The target is a bacterial protein containing a peptidase A2 domain, and the sequence used here may represent just one domain of it.

Target sequence: MRDYKFYYLPVAQKDKNGKVFYMPKPIIDVGINYKRGSPIIIKTLIDSGADHNFLPAFLGEILKIPIRKGRKQIITGIGGIRIESFYHDGIGIFIEGHKIKTDAHFSYNQQISLLGQNGFFDKCSKIVFNRREEEVIVTV

The site is largely hydrophobic. It combines a helix bearing Phe58, Leu59, Glu61 and Ile62 with strand residues Ile27, Ile40 to Leu45 and Pro56. Loops contribute Ser38, Pro39, Lys64 and Gln111 to Ser113.

The binder is a nanobody with this starting sequence: QLQLVESGGGLVQAGGSLRLSCTASGSADLYGWFRQGPGKEREFVAVIFTAGGKTYYVDSVKGRFTISRDNAKNTLYLQMNSLKSEDTAVYYCAAIKDLFVYKFYWGKGTRVTVSS

Residues are numbered sequentially along each chain, not by an antibody scheme. All structures and binding effects described here are computed rather than measured.

Initially, binder Phe34 and Phe104 rest against target Phe58, while binder Phe44, Val47 and Tyr56 gather around target Ile62. Phe100 and Tyr102, in the binder's third hypervariable loop, reach the target's strands and the loop around Gln111. Each mutant is built from and compared with the reference, the best design so far.

## Mutant 1: Y56A + F104I

With Y56A + F104I, predicted affinity decreases. In the reference, binder Tyr56 lies against target Ile40 and Ile62, and binder Phe104 against target Phe58. Smaller side chains may cover these hydrophobic residues less well, but the mutant has no reliable pose in which to check this.

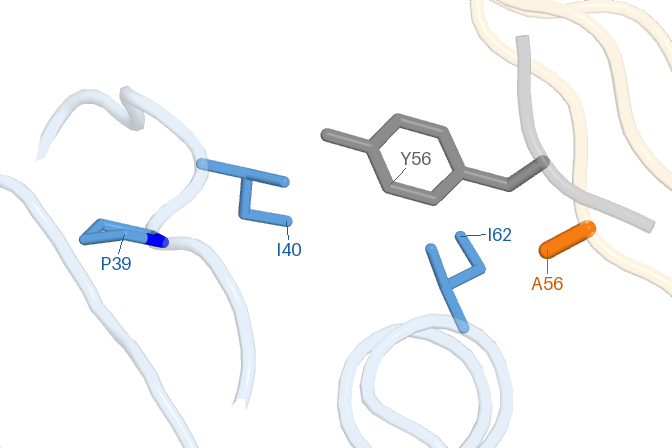
Y56A is shown with the old side chain in gray, the new one in orange, and target Pro39, Ile40 and Ile62 in blue. Each close-up shows one of several predicted models, with close polar atoms joined by dashes; the description keeps to bonds found in a majority of the models.

## Mutant 2: V47Y + V101L

V47Y + V101L underperforms in silico. Binder Val47 contacts target Ile62, whereas binder Val101 only grazes target Gln111 and Ile112. Either larger replacement could crowd the interface, although the mutant's placement is too uncertain to tell.

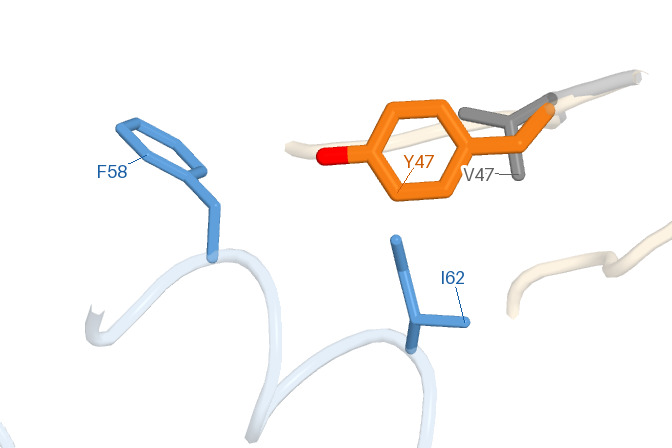
V47Y is overlaid on the reference pose beside target Phe58 and Ile62.

## Mutant 3: F100Y + F104M

The modelled interface deteriorates with F100Y + F104M. Binder Phe100 sits among target Ile27, Lys43, Leu45 and Ile112, a mostly nonpolar setting that may accommodate a hydroxyl poorly. Methionine also removes an aromatic partner of target Phe58. No dependable pose emerges, and the two effects cannot be separated.

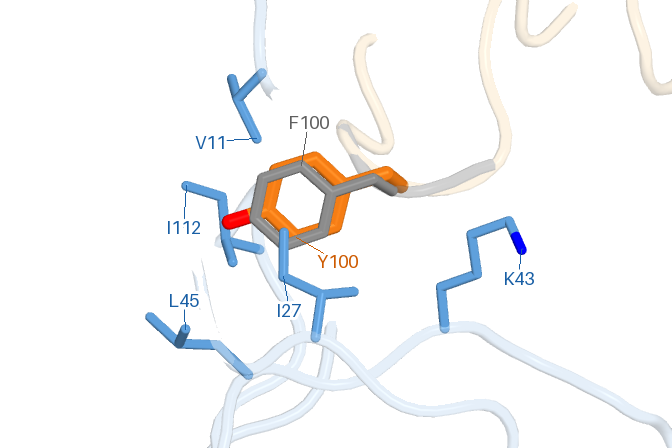
F100Y appears among target Val11, Ile27, Lys43, Leu45 and Ile112.

## Mutant 4: V47M + V101N

Predicted affinity decreases for V47M + V101N. The changes put a longer, flexible side chain at the position facing target Ile62 and a polar amide at the one near target Ile112. Either might be unfavorable, but the new contacts cannot be assigned with confidence.

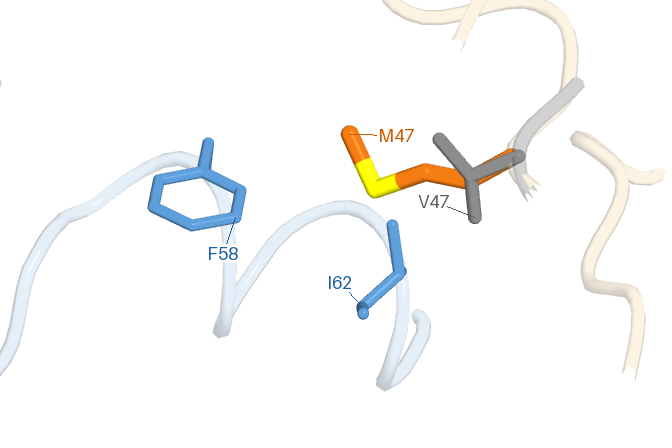
V47M is shown with target Phe58 and Ile62.

## Mutant 5: F49Y

The single change F49Y underperforms in silico. Binder Phe49 has no consistent target contact in the reference, and the mutant's pose is uncertain, so the contacts do not explain the result.

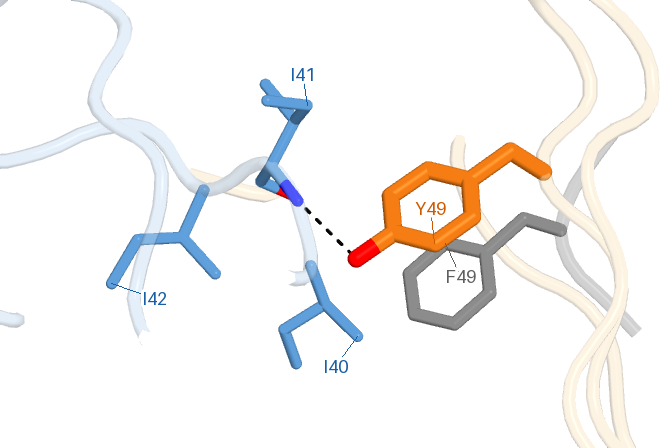
F49Y is shown alongside target Ile40, Ile41 and Ile42.

## Mutant 6: F100L + Y102L

F100L + Y102L causes the modelled interface to deteriorate. Binder Tyr102 touches target Pro56 and Gln111 and shares a main-chain hydrogen bond with the latter. Replacing both its ring and that of binder Phe100 may loosen the loop's fit, though there is no trustworthy pose to confirm it. The starting design remains the reference.

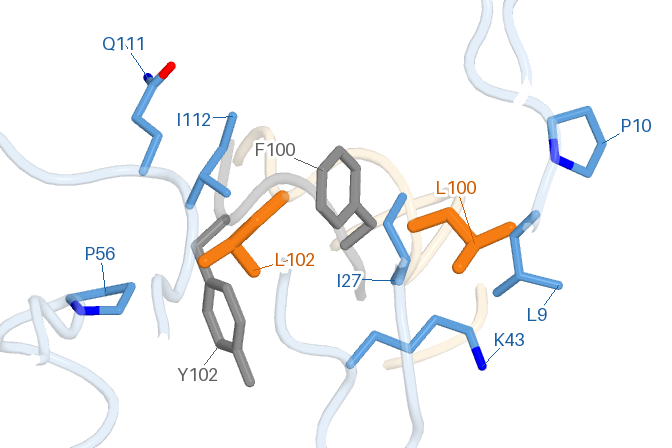
F100L + Y102L is overlaid on the reference pose, with target residues including Ile27, Lys43, Pro56 and Gln111.

## Mutant 7: Y102I

Predicted affinity increases greatly with Y102I. Binder Ile102 preserves the contacts with target Pro56 and Gln111, including the main-chain hydrogen bond, and also reaches target Leu59. Elsewhere, binder Phe49 settles against target Ile40, and binder Val101 against target Gln111.

A compact, nonpolar side chain probably fits this patch better than tyrosine. Isoleucine's β-branching also favors an extended backbone, which may support the hydrogen bond. This mutant becomes the reference.

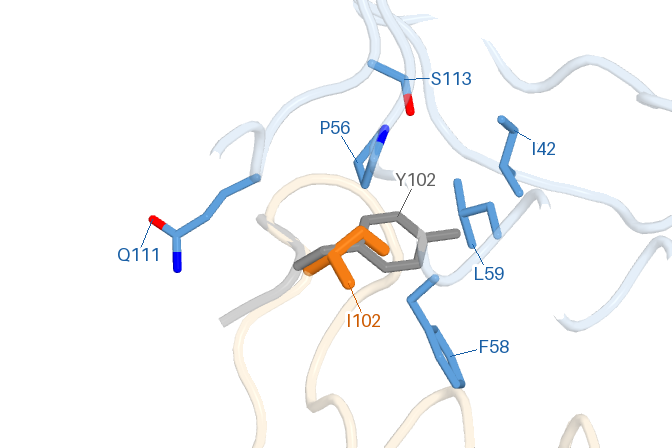
Y102I is shown with target residues including Pro56, Phe58, Leu59 and Gln111.

## Mutant 8: V47W + V101I

V47W + V101I underperforms by a wide margin in silico. The binder's valines already meet target Ile62 and Gln111, respectively, and the mutant cannot be placed reliably. Excess bulk at binder position 47 would fit the tyrosine and methionine results too, but each of these mutants also alters position 101.

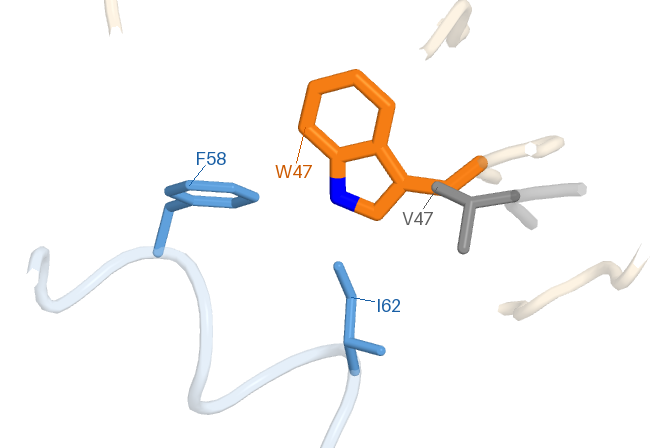
V47W appears beside target Phe58 and Ile62.

## Mutant 9: F49Y + F104P

The modelled interface improves with F49Y + F104P. Binder Tyr49 trades contact with target Ile40 for contact with Ile41 and a hydrogen bond to its backbone. Binder Pro104 maintains the packing against target Phe58.

Binder Arg42 gains a salt bridge to target Glu61, and binder Tyr56 shifts from target Ile62 toward Ser38 and Pro39. Lost are the backbone hydrogen bond between binder Tyr57 and target Lys64, and the packing of binder Ile102 against target Gln111. Because F49Y alone is unfavorable in the starting design, any benefit it brings may depend on Ile102 or Pro104. Both changes enter the reference.

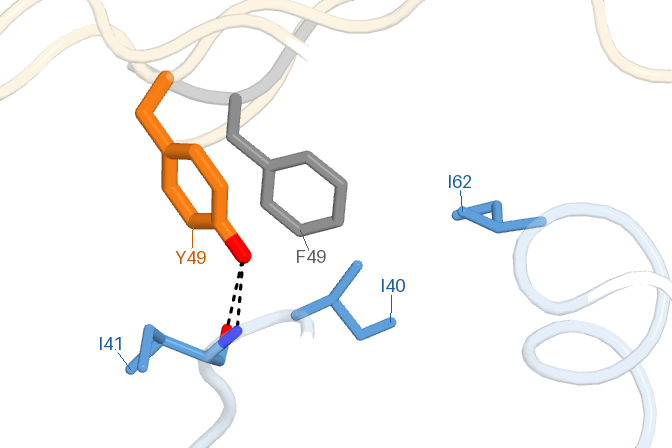
F49Y is shown with target Ile40, Ile41 and Ile62.

## Mutant 10: L99H + F100L

With L99H + F100L, predicted affinity decreases sharply. Binder His99 touches target Lys43 but lacks the main-chain hydrogen bond that Leu99 makes to it. Binder Leu100 gains target Val11 while losing Leu45 and Ile112, and binder Tyr56 disengages from target Ser38 and Pro39. The binder's loop seems less well anchored to the target strand, through either change or both.

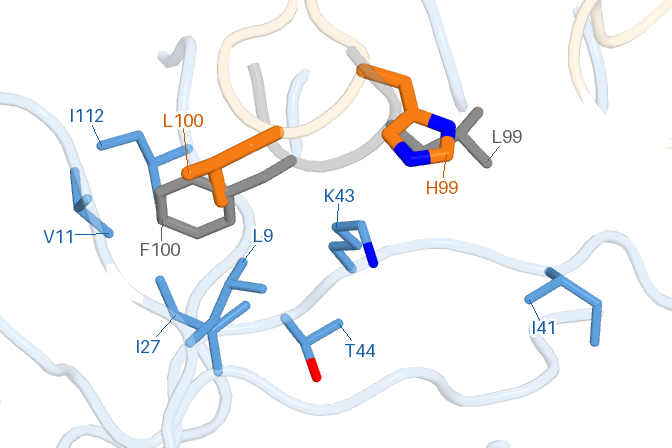
L99H + F100L is shown with target residues including Val11, Ile27, Lys43 and Ile112.

## Mutant 11: P104L

P104L makes the modelled interface deteriorate markedly. Leucine still meets target Phe58, but binder Ile96 and Ile102 lose contact with that ring, and binder Lys103 leaves target Gln111. Proline restricts the backbone, so it probably helps by holding neighboring residues in place.

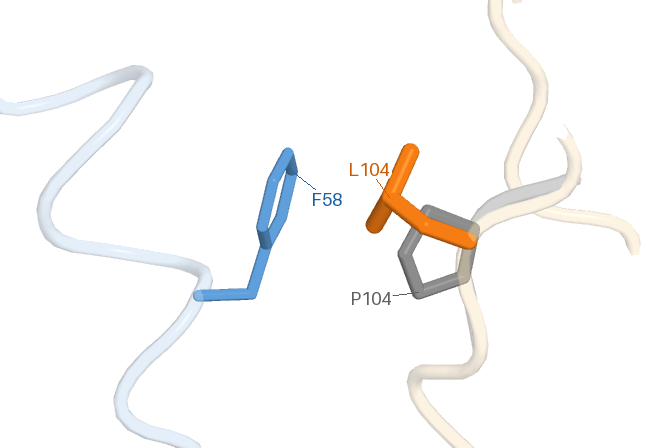
P104L appears next to target Phe58.

## Mutant 12: I102Y

The reversion I102Y strongly underperforms in silico. Tyrosine keeps the contacts with target Pro56, Phe58 and Leu59 and the hydrogen bond to Gln111, and even adds Ile42. Binder Val101, however, loses its packing against target Gln111. The larger ring may displace the loop, although these contacts only partly explain so large an effect.

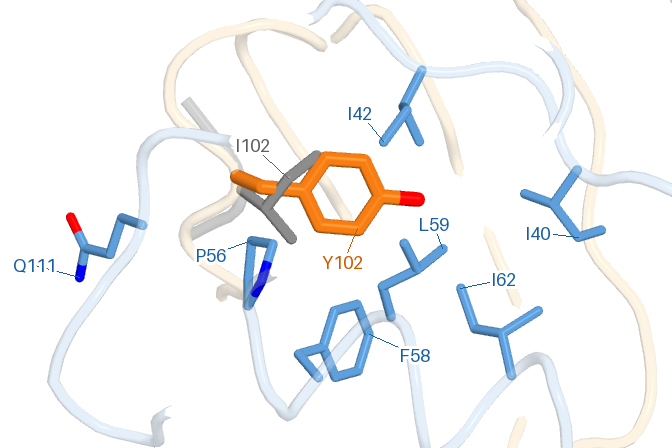
I102Y is shown with target residues including Ile42, Pro56, Phe58, Leu59 and Gln111.

## Mutant 13: I96W + F100R

Predicted affinity decreases steeply for I96W + F100R. Tryptophan adds bulk where binder Ile96 meets target Phe58, and arginine would bring a positive charge into the hydrophobic surroundings of binder Phe100, near target Lys43. Both are plausible liabilities, but no reliable pose is available.

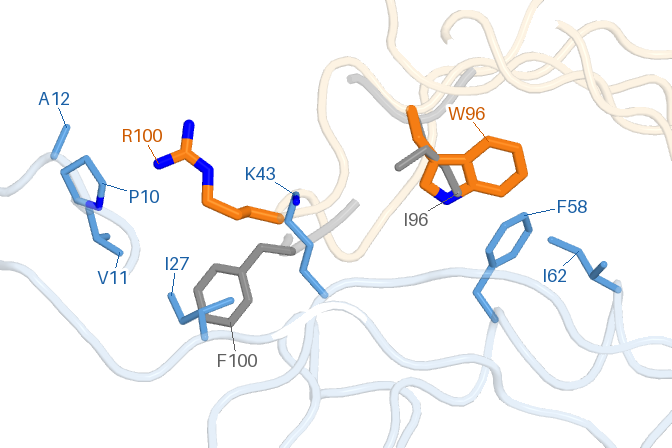
I96W + F100R is overlaid on the reference pose, with target residues including Ile27, Lys43, Phe58 and Ile62.

## Mutant 14: V47I + I96L

V47I + I96L outperforms the reference in silico. Binder Val47 by now only brushes target Ile62, whereas isoleucine, one carbon larger, packs against it. Binder Leu96 retains the contact with target Phe58. Binder Tyr56 regains target Ile62 at the expense of Pro39, and binder Lys103 leaves target Gln111.

These modest aliphatic changes appear to refine the fit against the helix, though neither is tested alone. Both are carried forward.

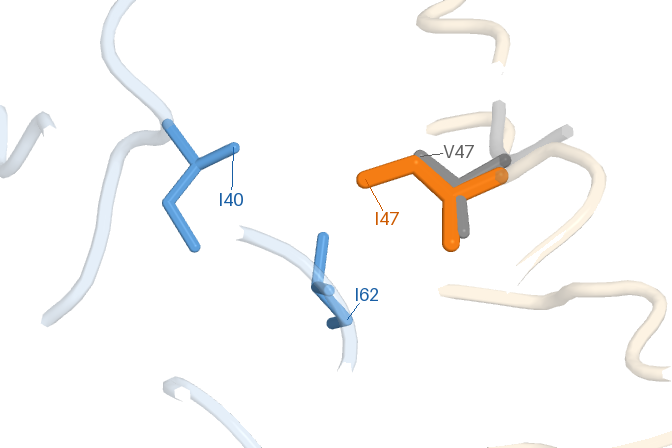
V47I is shown beside target Ile40 and Ile62.

## Mutant 15: Y49F + K54F

The modelled interface deteriorates with Y49F + K54F. Without its hydroxyl, binder residue 49 loses the hydrogen bond to target Ile41 and only skims the strand. Binder Lys54 scarcely reaches target Pro39, and Phe54 finds no lasting partner. The lost hydrogen bond is a plausible cause, but K54F may contribute.

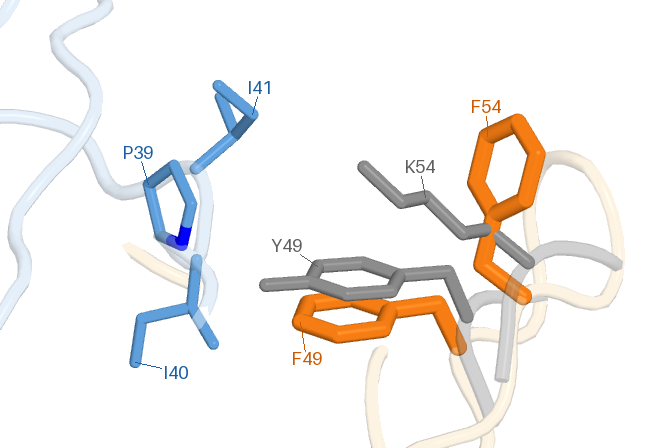
Y49F + K54F appears with target Pro39, Ile40 and Ile41.

## Mutant 16: Y49F + P104F

For Y49F + P104F, predicted affinity decreases substantially. Binder Phe49 returns to target Ile40, giving up the hydrogen bond to Ile41, while binder Phe104 still touches target Phe58. Binder Tyr57 recovers its bond to target Lys64, but binder Arg42 loses target Glu61 and binder Phe34 loses target Ile62. The result mirrors mutant 9 and supports Tyr49 and Pro104 as a pair.

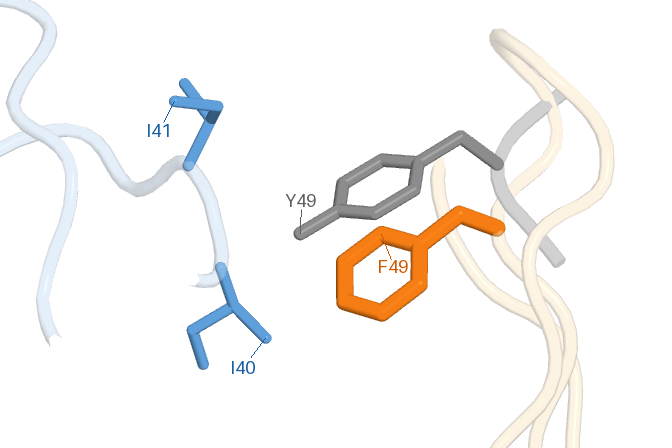
Y49F is shown with target Ile40 and Ile41.

## What the target favors

The best design is mutant 14, which carries V47I + F49Y + I96L + Y102I + F104P and far outperforms the starting nanobody in silico. Its interface is predicted with confidence.

Final sequence: QLQLVESGGGLVQAGGSLRLSCTASGSADLYGWFRQGPGKEREFVAIIYTAGGKTYYVDSVKGRFTISRDNAKNTLYLQMNSLKSEDTAVYYCAALKDLFVIKPYWGKGTRVTVSS

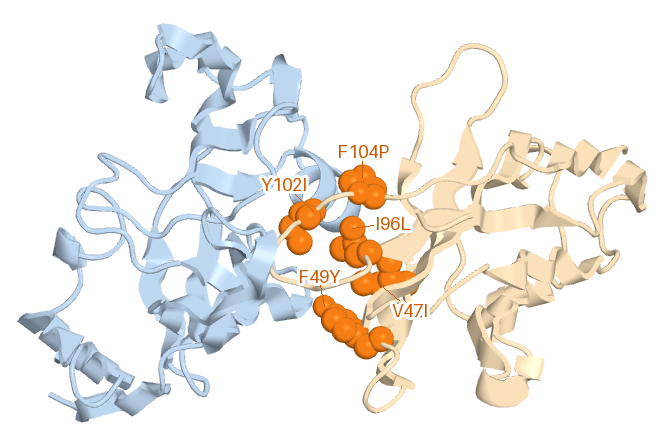
The final complex has the target in pale blue, the binder in pale orange, and side chains that differ from the start as orange spheres.

The predictions favor close hydrophobic packing around the target helix. Binder Phe34, Leu96, Ile102, Pro104 and Trp106 surround target Phe58, while binder Phe34, Phe44, Ile47 and Tyr56 cover target Ile62. Single changes give the clearest support to compact isoleucine over tyrosine at binder position 102, and rigid proline over leucine at 104. Medium-sized aliphatic residues appear to suit positions 47, 96 and 101, and phenylalanine at 100 spans target Ile27, Lys43, Leu45 and Ile112.

The favored hydrogen bonds involve the target's backbone. Binder Leu99 and Ile102 pair with target Lys43 and Gln111, and binder Tyr56 with target Ser38. Binder Tyr49, in the company of Ile102 and Pro104, bonds to target Ile41. A salt bridge links binder Arg42 to target Glu61.

The predictions disfavor designs with large aromatic residues at binder positions 47 or 96, alanine at 56, histidine at 99, or tyrosine, leucine or arginine at 100. These cautions are less certain, because each change appears only alongside another.